# Designing a minibinder against the Death on curing protein from Bacillales

Target sequence: MDQRLVDIYVNWQVRLDEDEWYFAKAFEAITNGLSAEEAFNYIPNAVRMILLLQDDFLIWNTLYFLIRLYSIIR

Starting minibinder: SRLRRRLREMLREVIRLARKADAAYDRYAAAGGRSPELREEVSRLLPELIEKIHEYPAFLALVMALEAAQGGGSEEEEQ

Computed backbone of the complex, before any changes:
Amino acid sequence: MDQRLVDIYVNWQVRLDEDEWYFAKAFEAITNGLSAEEAFNYIPNAVRMILLLQDDFLIWNTLYFLIRLYSIIR
Amino acid sequence: SRLRRRLREMLREVIRLARKADAAYDRYAAAGGRSPELREEVSRLLPELIEKIHEYPAFLALVMALEAAQGGGSEEEEQ
Repeated sequence: MDQRLVDIYVNWQVRLDEDEWYFAKAFEAITNGLSAEEAFNYIPNAVRMILLLQDDFLIWNTLYFLIRLYSIIR
Repeated sequence: SRLRRRLREMLREVIRLARKADAAYDRYAAAGGRSPELREEVSRLLPELIEKIHEYPAFLALVMALEAAQGGGSEEEEQ
């Protein structure tokens, strides 16, 4: 699993309290500049994270990340 | 409630599709990323998963609105 993605969830509550756009910015840092092929190959990281998360809020944010990755592929 | 049970059922369906996609990606990667058939399987599963995901936020927003009216908890949404 890509460590950049894992790191997004470390201390996420504090980070979100400091910036309401924390998740959007953190996910954009990963998706920015990806080619369609790179996005296609990144999707397993997002899918694996969705399967590991226990918190519905975190799952929901990661589902949006997956949608953003898919929009690059299309 | 009935709505919360449906929300859990929708999330379980999203998770089921995510497990299928994860397994298909694993097979595709195990073949060296060079099998057209395995790539096609992944490409077929992804839109199914994405479509199901789009159903989830609508029900989540509904549950959050109902819980706020009843004094229940809510979750933040990403736009």

All structures and changes in binding described here are computational predictions, not experimental observations.

1. Valine in place of Ile50, in the binder's second helix, gave neither a better nor a poorer predicted binder, so the starting design remained the running best. Isoleucine had packed against the target's Leu66, Ile67 and Tyr70. The shorter valine reached only Tyr70, suggesting that the other contacts were dispensable.

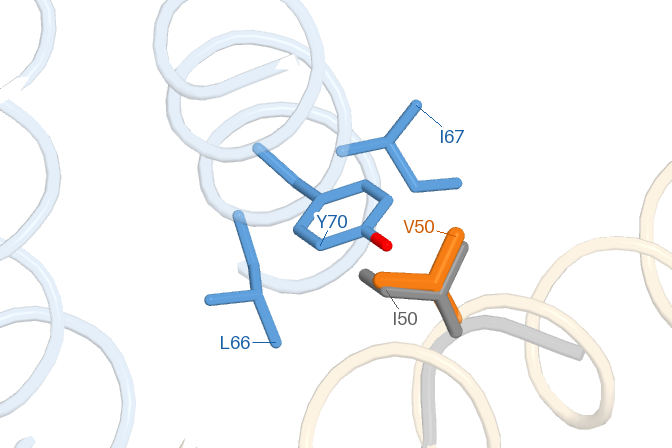
Valine in place of Ile50 near the target's Leu66, Ile67 and Tyr70, with the old side chain gray, the new one orange and target residues blue. Each close-up shows one of several predicted models, with close polar atoms joined by dashes; a bond that most other predictions lack is treated as absent in the text.

2. With methionine in place of both Arg39 and Leu46, the design was a far poorer predicted binder. Arg39 had formed a salt bridge with the target's Glu37 and lain against Phe40, while Leu46 had touched the target's Phe40, Ile43 and Tyr70. The new complex could not be modelled reliably, and neither substitution could be singled out.

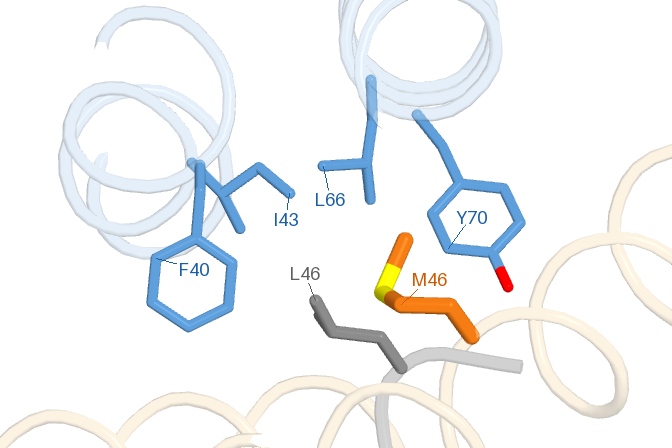
Methionine in place of Leu46, with the target's Phe40, Ile43, Leu66 and Tyr70.

3. Glutamate in place of Leu49 made a much poorer predicted binder. Leucine had rested on the target's Leu66, whereas glutamate found no stable partner. The binder shifted, and its neighbouring Ile50 also lost Leu66. A carboxylate was probably ill suited to this nonpolar surface.

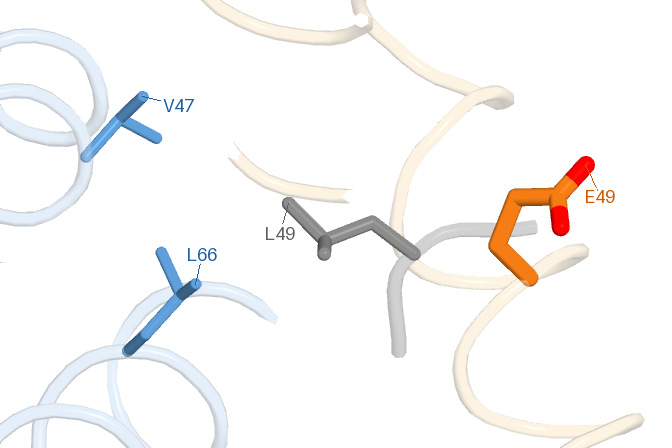
Glutamate in place of Leu49, with the target's Val47 and Leu66.

4. Alanine in place of Ile53 produced a better predicted binder, which became the running best. Isoleucine had contacted the target's Leu63, Leu66 and Ile67, and alanine kept Leu63 and Ile67. The binder moved, bringing its Pro57 against the target's Leu63. The smaller side chain may have let the helices settle together more comfortably.

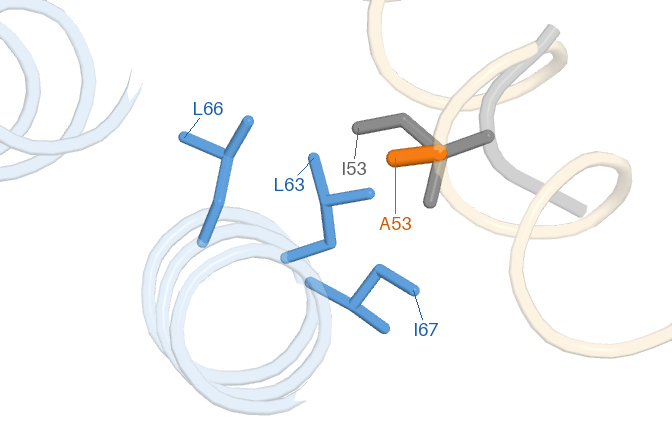
Alanine in place of Ile53, with the target's Leu63, Leu66 and Ile67.

5. The design with isoleucine in place of Tyr25 and methionine in place of Gln79 was a far poorer predicted binder. Tyr25, in the first helix, had hydrogen-bonded to the backbone of the target's Phe40 and packed against Phe40, Ile43 and Pro44. Isoleucine, lacking both ring and hydroxyl, touched only Pro44 and Val47. Terminal Gln79 had merely grazed the target and methionine made no lasting contact, so position 25 was the likelier cause, though it was not isolated.

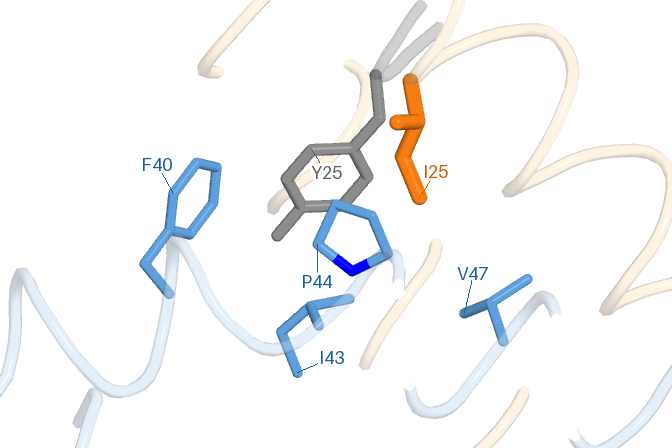
Isoleucine in place of Tyr25, with the target's Phe40, Ile43, Pro44 and Val47.

6. Tyrosine in place of Leu62 left predicted binding essentially unchanged. Neither side chain made steady contact with the target from this second-helix position, which probably explained the indifference.

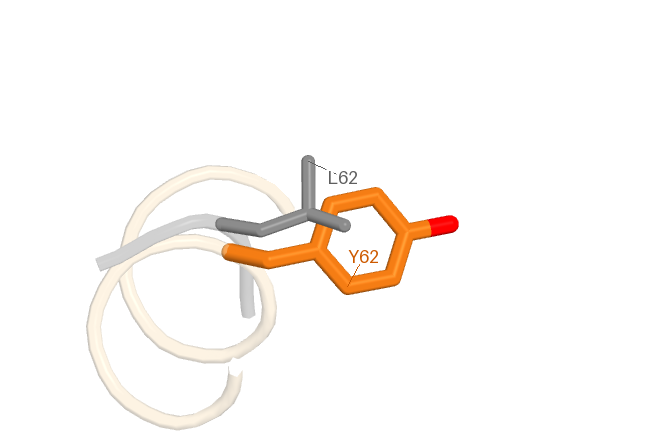
Tyrosine in place of Leu62, with no target residue near enough to show.

7. Leucine in place of Asp22, together with lysine in place of Arg39, yielded a comparable predicted binder. The salt bridges to the target's Arg48 and Glu37 both disappeared. Leucine packed on the target's Pro44, Val47 and Arg48 instead of Leu51, and lysine stayed on Phe40. New contacts, including a hydrogen bond from the binder's Tyr56 to the target's Asp56, may have compensated.

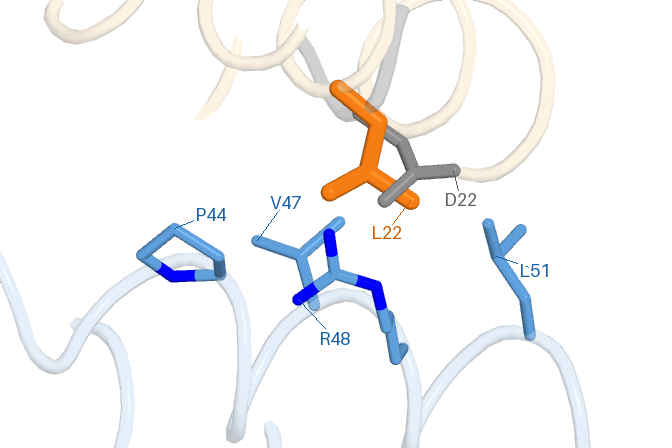
Leucine in place of Asp22, with the target's Pro44, Val47, Arg48 and Leu51.

8. A poorer predicted binder resulted from tryptophan in place of Tyr25. The larger ring still covered the target's Phe40, Ile43 and Pro44, but the hydrogen bond to the Phe40 backbone was gone. In this design, aromatic packing apparently did not make up for the missing hydroxyl.

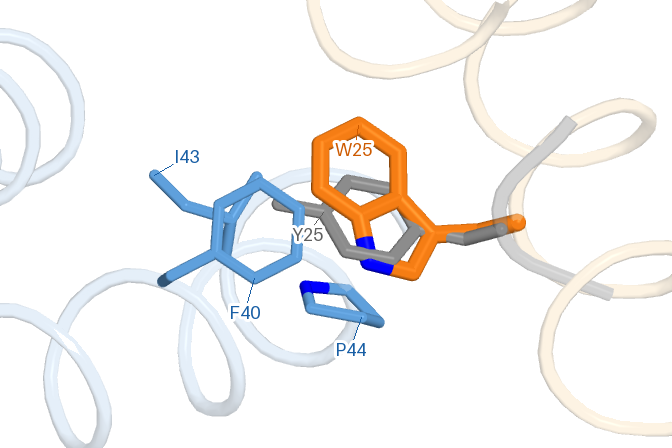
Tryptophan in place of Tyr25, with the target's Phe40, Ile43 and Pro44.

9. Glutamate in place of Leu46 and valine in place of Pro57 gave a far poorer predicted binder. Valine kept proline's contacts with the target's Trp60, Leu63 and Tyr64. Glutamate remained against the target's Phe40 and Tyr70 but lost Ile43, and the binder's Tyr25 lost its hydrogen bond and packing with Phe40. Charge in this hydrophobic patch was a plausible cause, although valine could not be cleared.

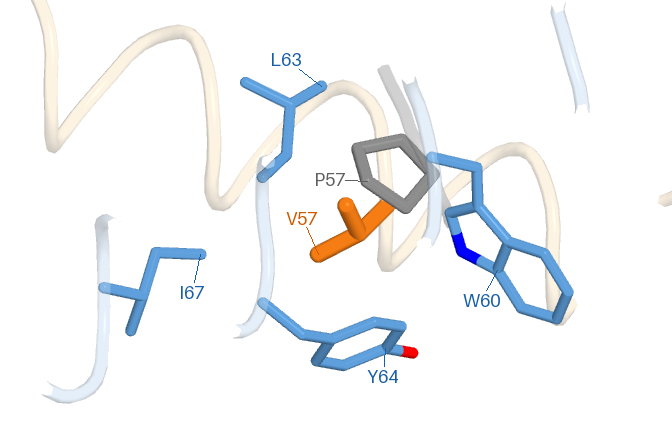
Valine in place of Pro57, with the target's Trp60, Leu63, Tyr64 and Ile67.

10. With isoleucine in place of Val42 and tyrosine in place of His54, predicted binding stayed about level. These second-helix positions kept their respective target partners, Phe40 and Ile67. Both seemed to have room for a larger side chain without profiting from it.

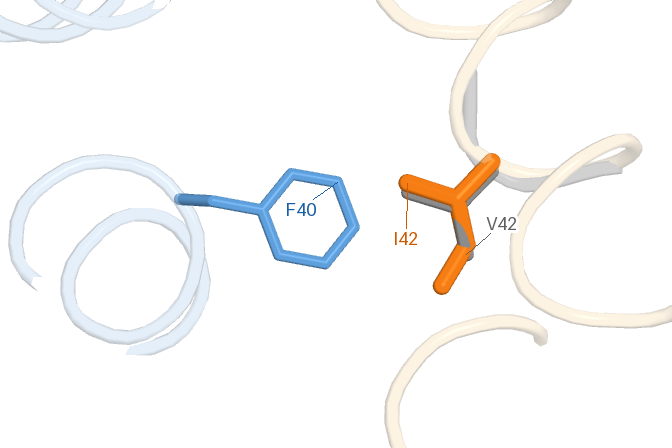
Isoleucine in place of Val42, with the target's Phe40.

11. Aspartate in place of Pro47 made the design a poorer predicted binder. Proline had only brushed the target's Tyr70, whereas aspartate hydrogen-bonded to it and formed a salt bridge with the target's Arg74. These gains did not explain the decline. The binder also shifted, perhaps into a less favorable fit.

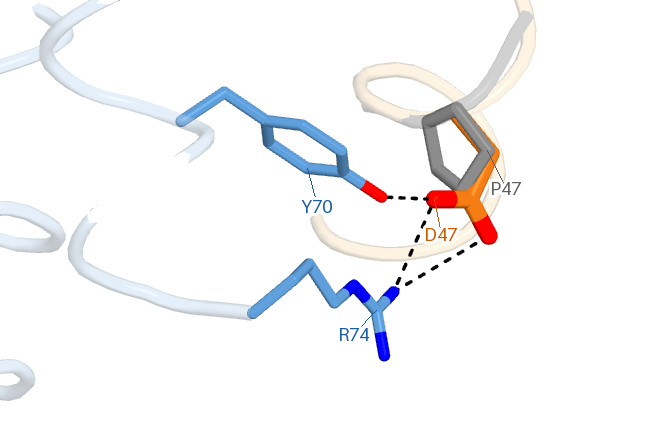
Aspartate in place of Pro47, with the target's Tyr70 and Arg74.

12. Leucine in place of Ala21 and glycine in place of Pro57 gave a better predicted binder, and both were carried forward in the running best. Leucine lightly touched the target's Ile43 and Val47, where alanine had made no steady contact. Glycine gave up proline's packing on the target's Trp60, Leu63 and Tyr64, only skimming Trp60. Elsewhere, the binder's Asp22 gained the target's Val47 and its Ile50 gained Ile67, while some other packing was lost. Added nonpolar surface or a freer backbone might have helped, but neither substitution was tested alone.

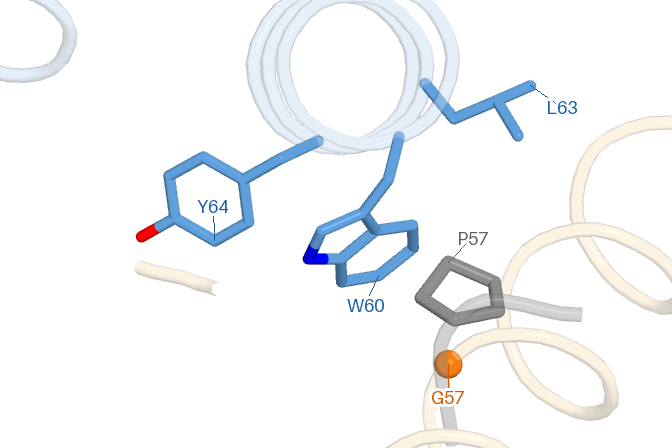
Glycine in place of Pro57, with the target's Trp60, Leu63 and Tyr64.

13. Serine in place of Asp22 with glutamine in place of Pro47 was no better or poorer as a predicted binder. Serine barely reached the target's Val47 and Leu51, and the salt bridges from the binder's Asp22 and Asp26 to the target's Arg48 were lost, apparently at little cost. Glutamine, like proline, just grazed the target's Tyr70.

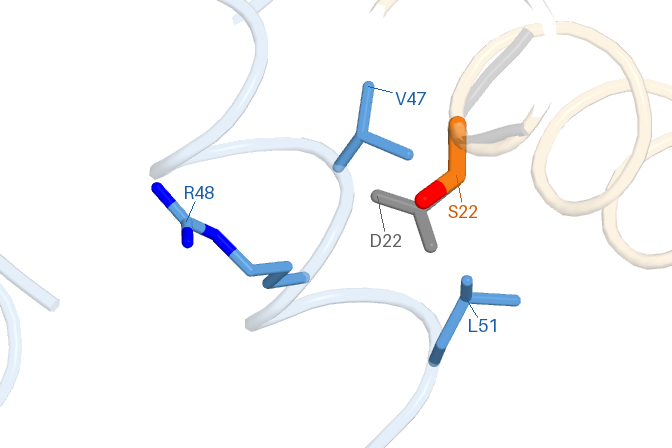
Serine in place of Asp22, with the target's Val47, Arg48 and Leu51.

14. Threonine in place of Arg19 and leucine in place of Glu78 made little difference to predicted binding. In the first helix, threonine kept only a trace of arginine's packing on the target's Leu51. In the tail, leucine lost glutamate's faint contacts with the target's Phe57 and Trp60. Neither original side chain seemed essential.

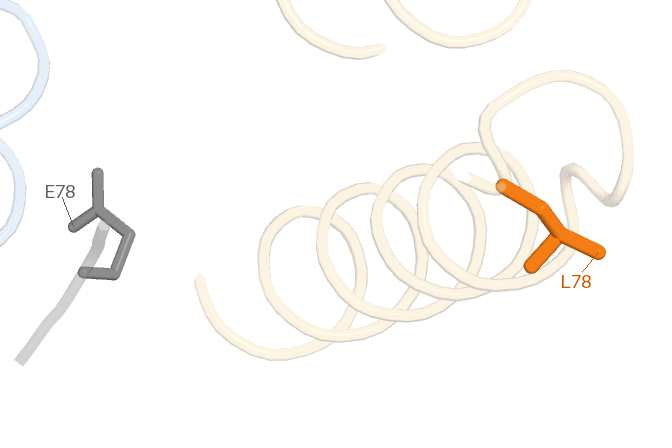
Leucine in place of Glu78, with the old binder overlaid on the new pose and no target residue in range.

15. Alanine in place of Glu78 gave an equivalent predicted binder. It too lost the glancing contacts with the target's Phe57 and Trp60, supporting the view that this tail position contributed little.

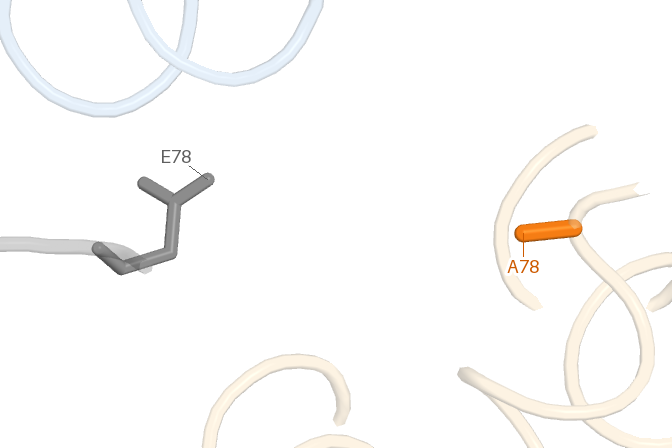
Alanine in place of Glu78, with the old binder overlaid on the new pose and no target residue nearby.

16. Tryptophan in place of Tyr25, combined with valine in place of Ile50, roughly matched the running best as a predicted binder. Tryptophan again lacked the backbone hydrogen bond, but added the target's Asn41 to Phe40, Ile43 and Pro44. Valine kept the target's Leu66 and Tyr70 and lost Ile67. The cost of tryptophan in design 8 thus appeared to depend on context, with either valine or the changes at positions 21 and 57 possibly offsetting it.

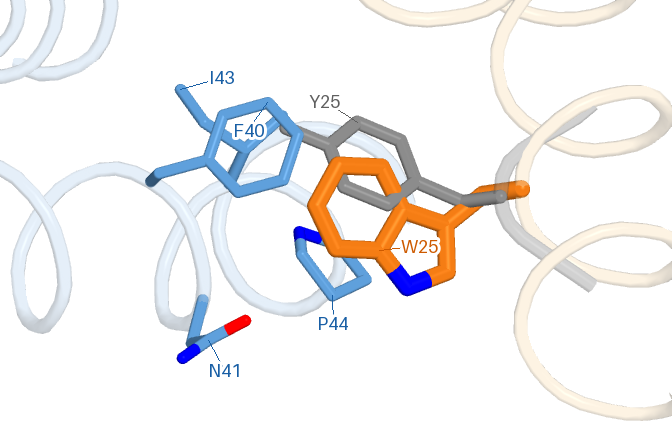
Tryptophan in place of Tyr25, with the target's Phe40, Asn41, Ile43 and Pro44.

17. Predicted binding held steady with serine in place of Ala18 and isoleucine in place of Leu46. Serine, also small, still sat against the target's Leu51. Isoleucine kept the target's Tyr70 and exchanged Ile43 for Phe40. Set beside the methionine and glutamate designs, this hinted that position 46 suited a branched hydrophobic residue.

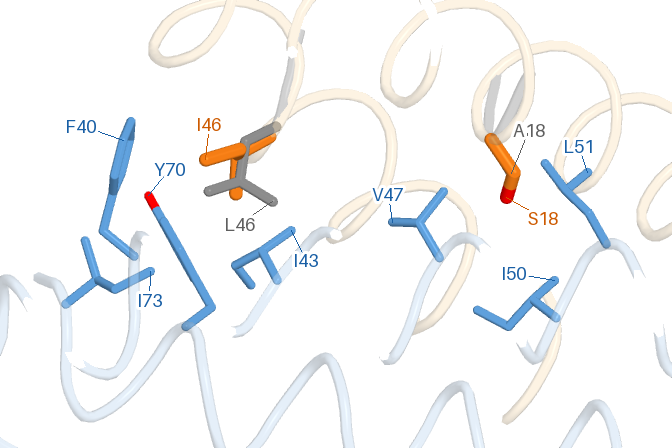
Isoleucine in place of Leu46 and serine in place of Ala18, with target residues including Phe40, Ile43, Leu51 and Tyr70.

18. Lysine in place of Glu76 and glutamine in place of Glu78 gave a similar predicted binder. Lysine lost a slight contact with the target's Phe57, while glutamine packed on Phe57 and hydrogen-bonded to the target's Asn61. Contacts from a presumably flexible tail may have been worth little.

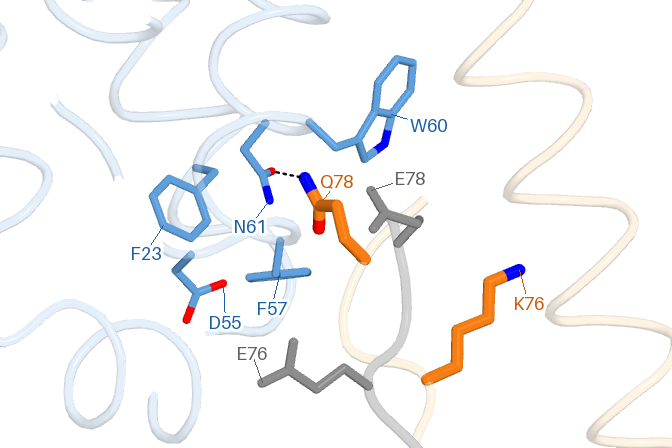
Glutamine in place of Glu78 and lysine in place of Glu76, with target residues including Phe57, Trp60 and Asn61.

The overall best was design 12, carrying leucine in place of Ala21, alanine in place of Ile53 and glycine in place of Pro57. It was a far better predicted binder than the starting design, with a confidently modelled interface.

Final sequence: SRLRRRLREMLREVIRLARKLDAAYDRYAAAGGRSPELREEVSRLLPELIEKAHEYGAFLALVMALEAAQGGGSEEEEQ

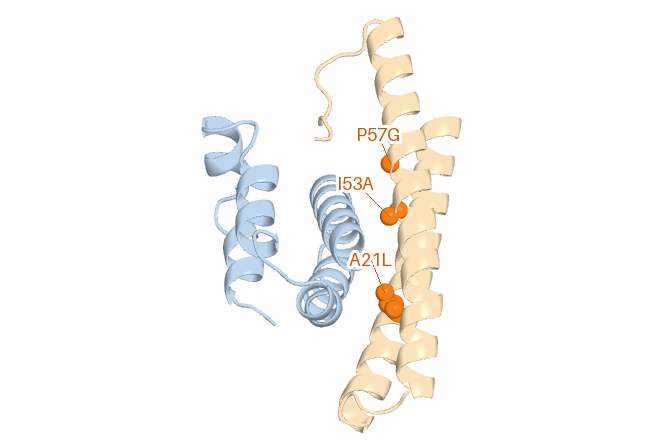
The final complex, with the target pale blue, the binder pale orange and side chains differing from the start as orange spheres.

The predictions favored a largely hydrophobic interface carried by both binder helices. At position 25 they favored an aromatic ring over the target's Phe40, Ile43 and Pro44, most dependably tyrosine with its backbone hydrogen bond. Leucine or isoleucine suited position 46, by the target's Tyr70, and leucine suited position 49, against the target's Leu66. Position 50 accepted isoleucine or valine, while position 53, facing the target's Leu63 and Ile67, preferred a small alanine. Leucine at 21 and glycine at 57 were favored as a pair. The binder's Leu11, Val14, Tyr28, Tyr56 and Leu60 also packed against the target, but were never varied.

The salt bridges to the target's Glu37 and Arg48 appeared replaceable, and changing the tail brought no predicted gain. The models argued against acidic residues at binder positions 47 and 49, and probably 46. They also cautioned against removing the ring at position 25 or pairing methionines at 39 and 46.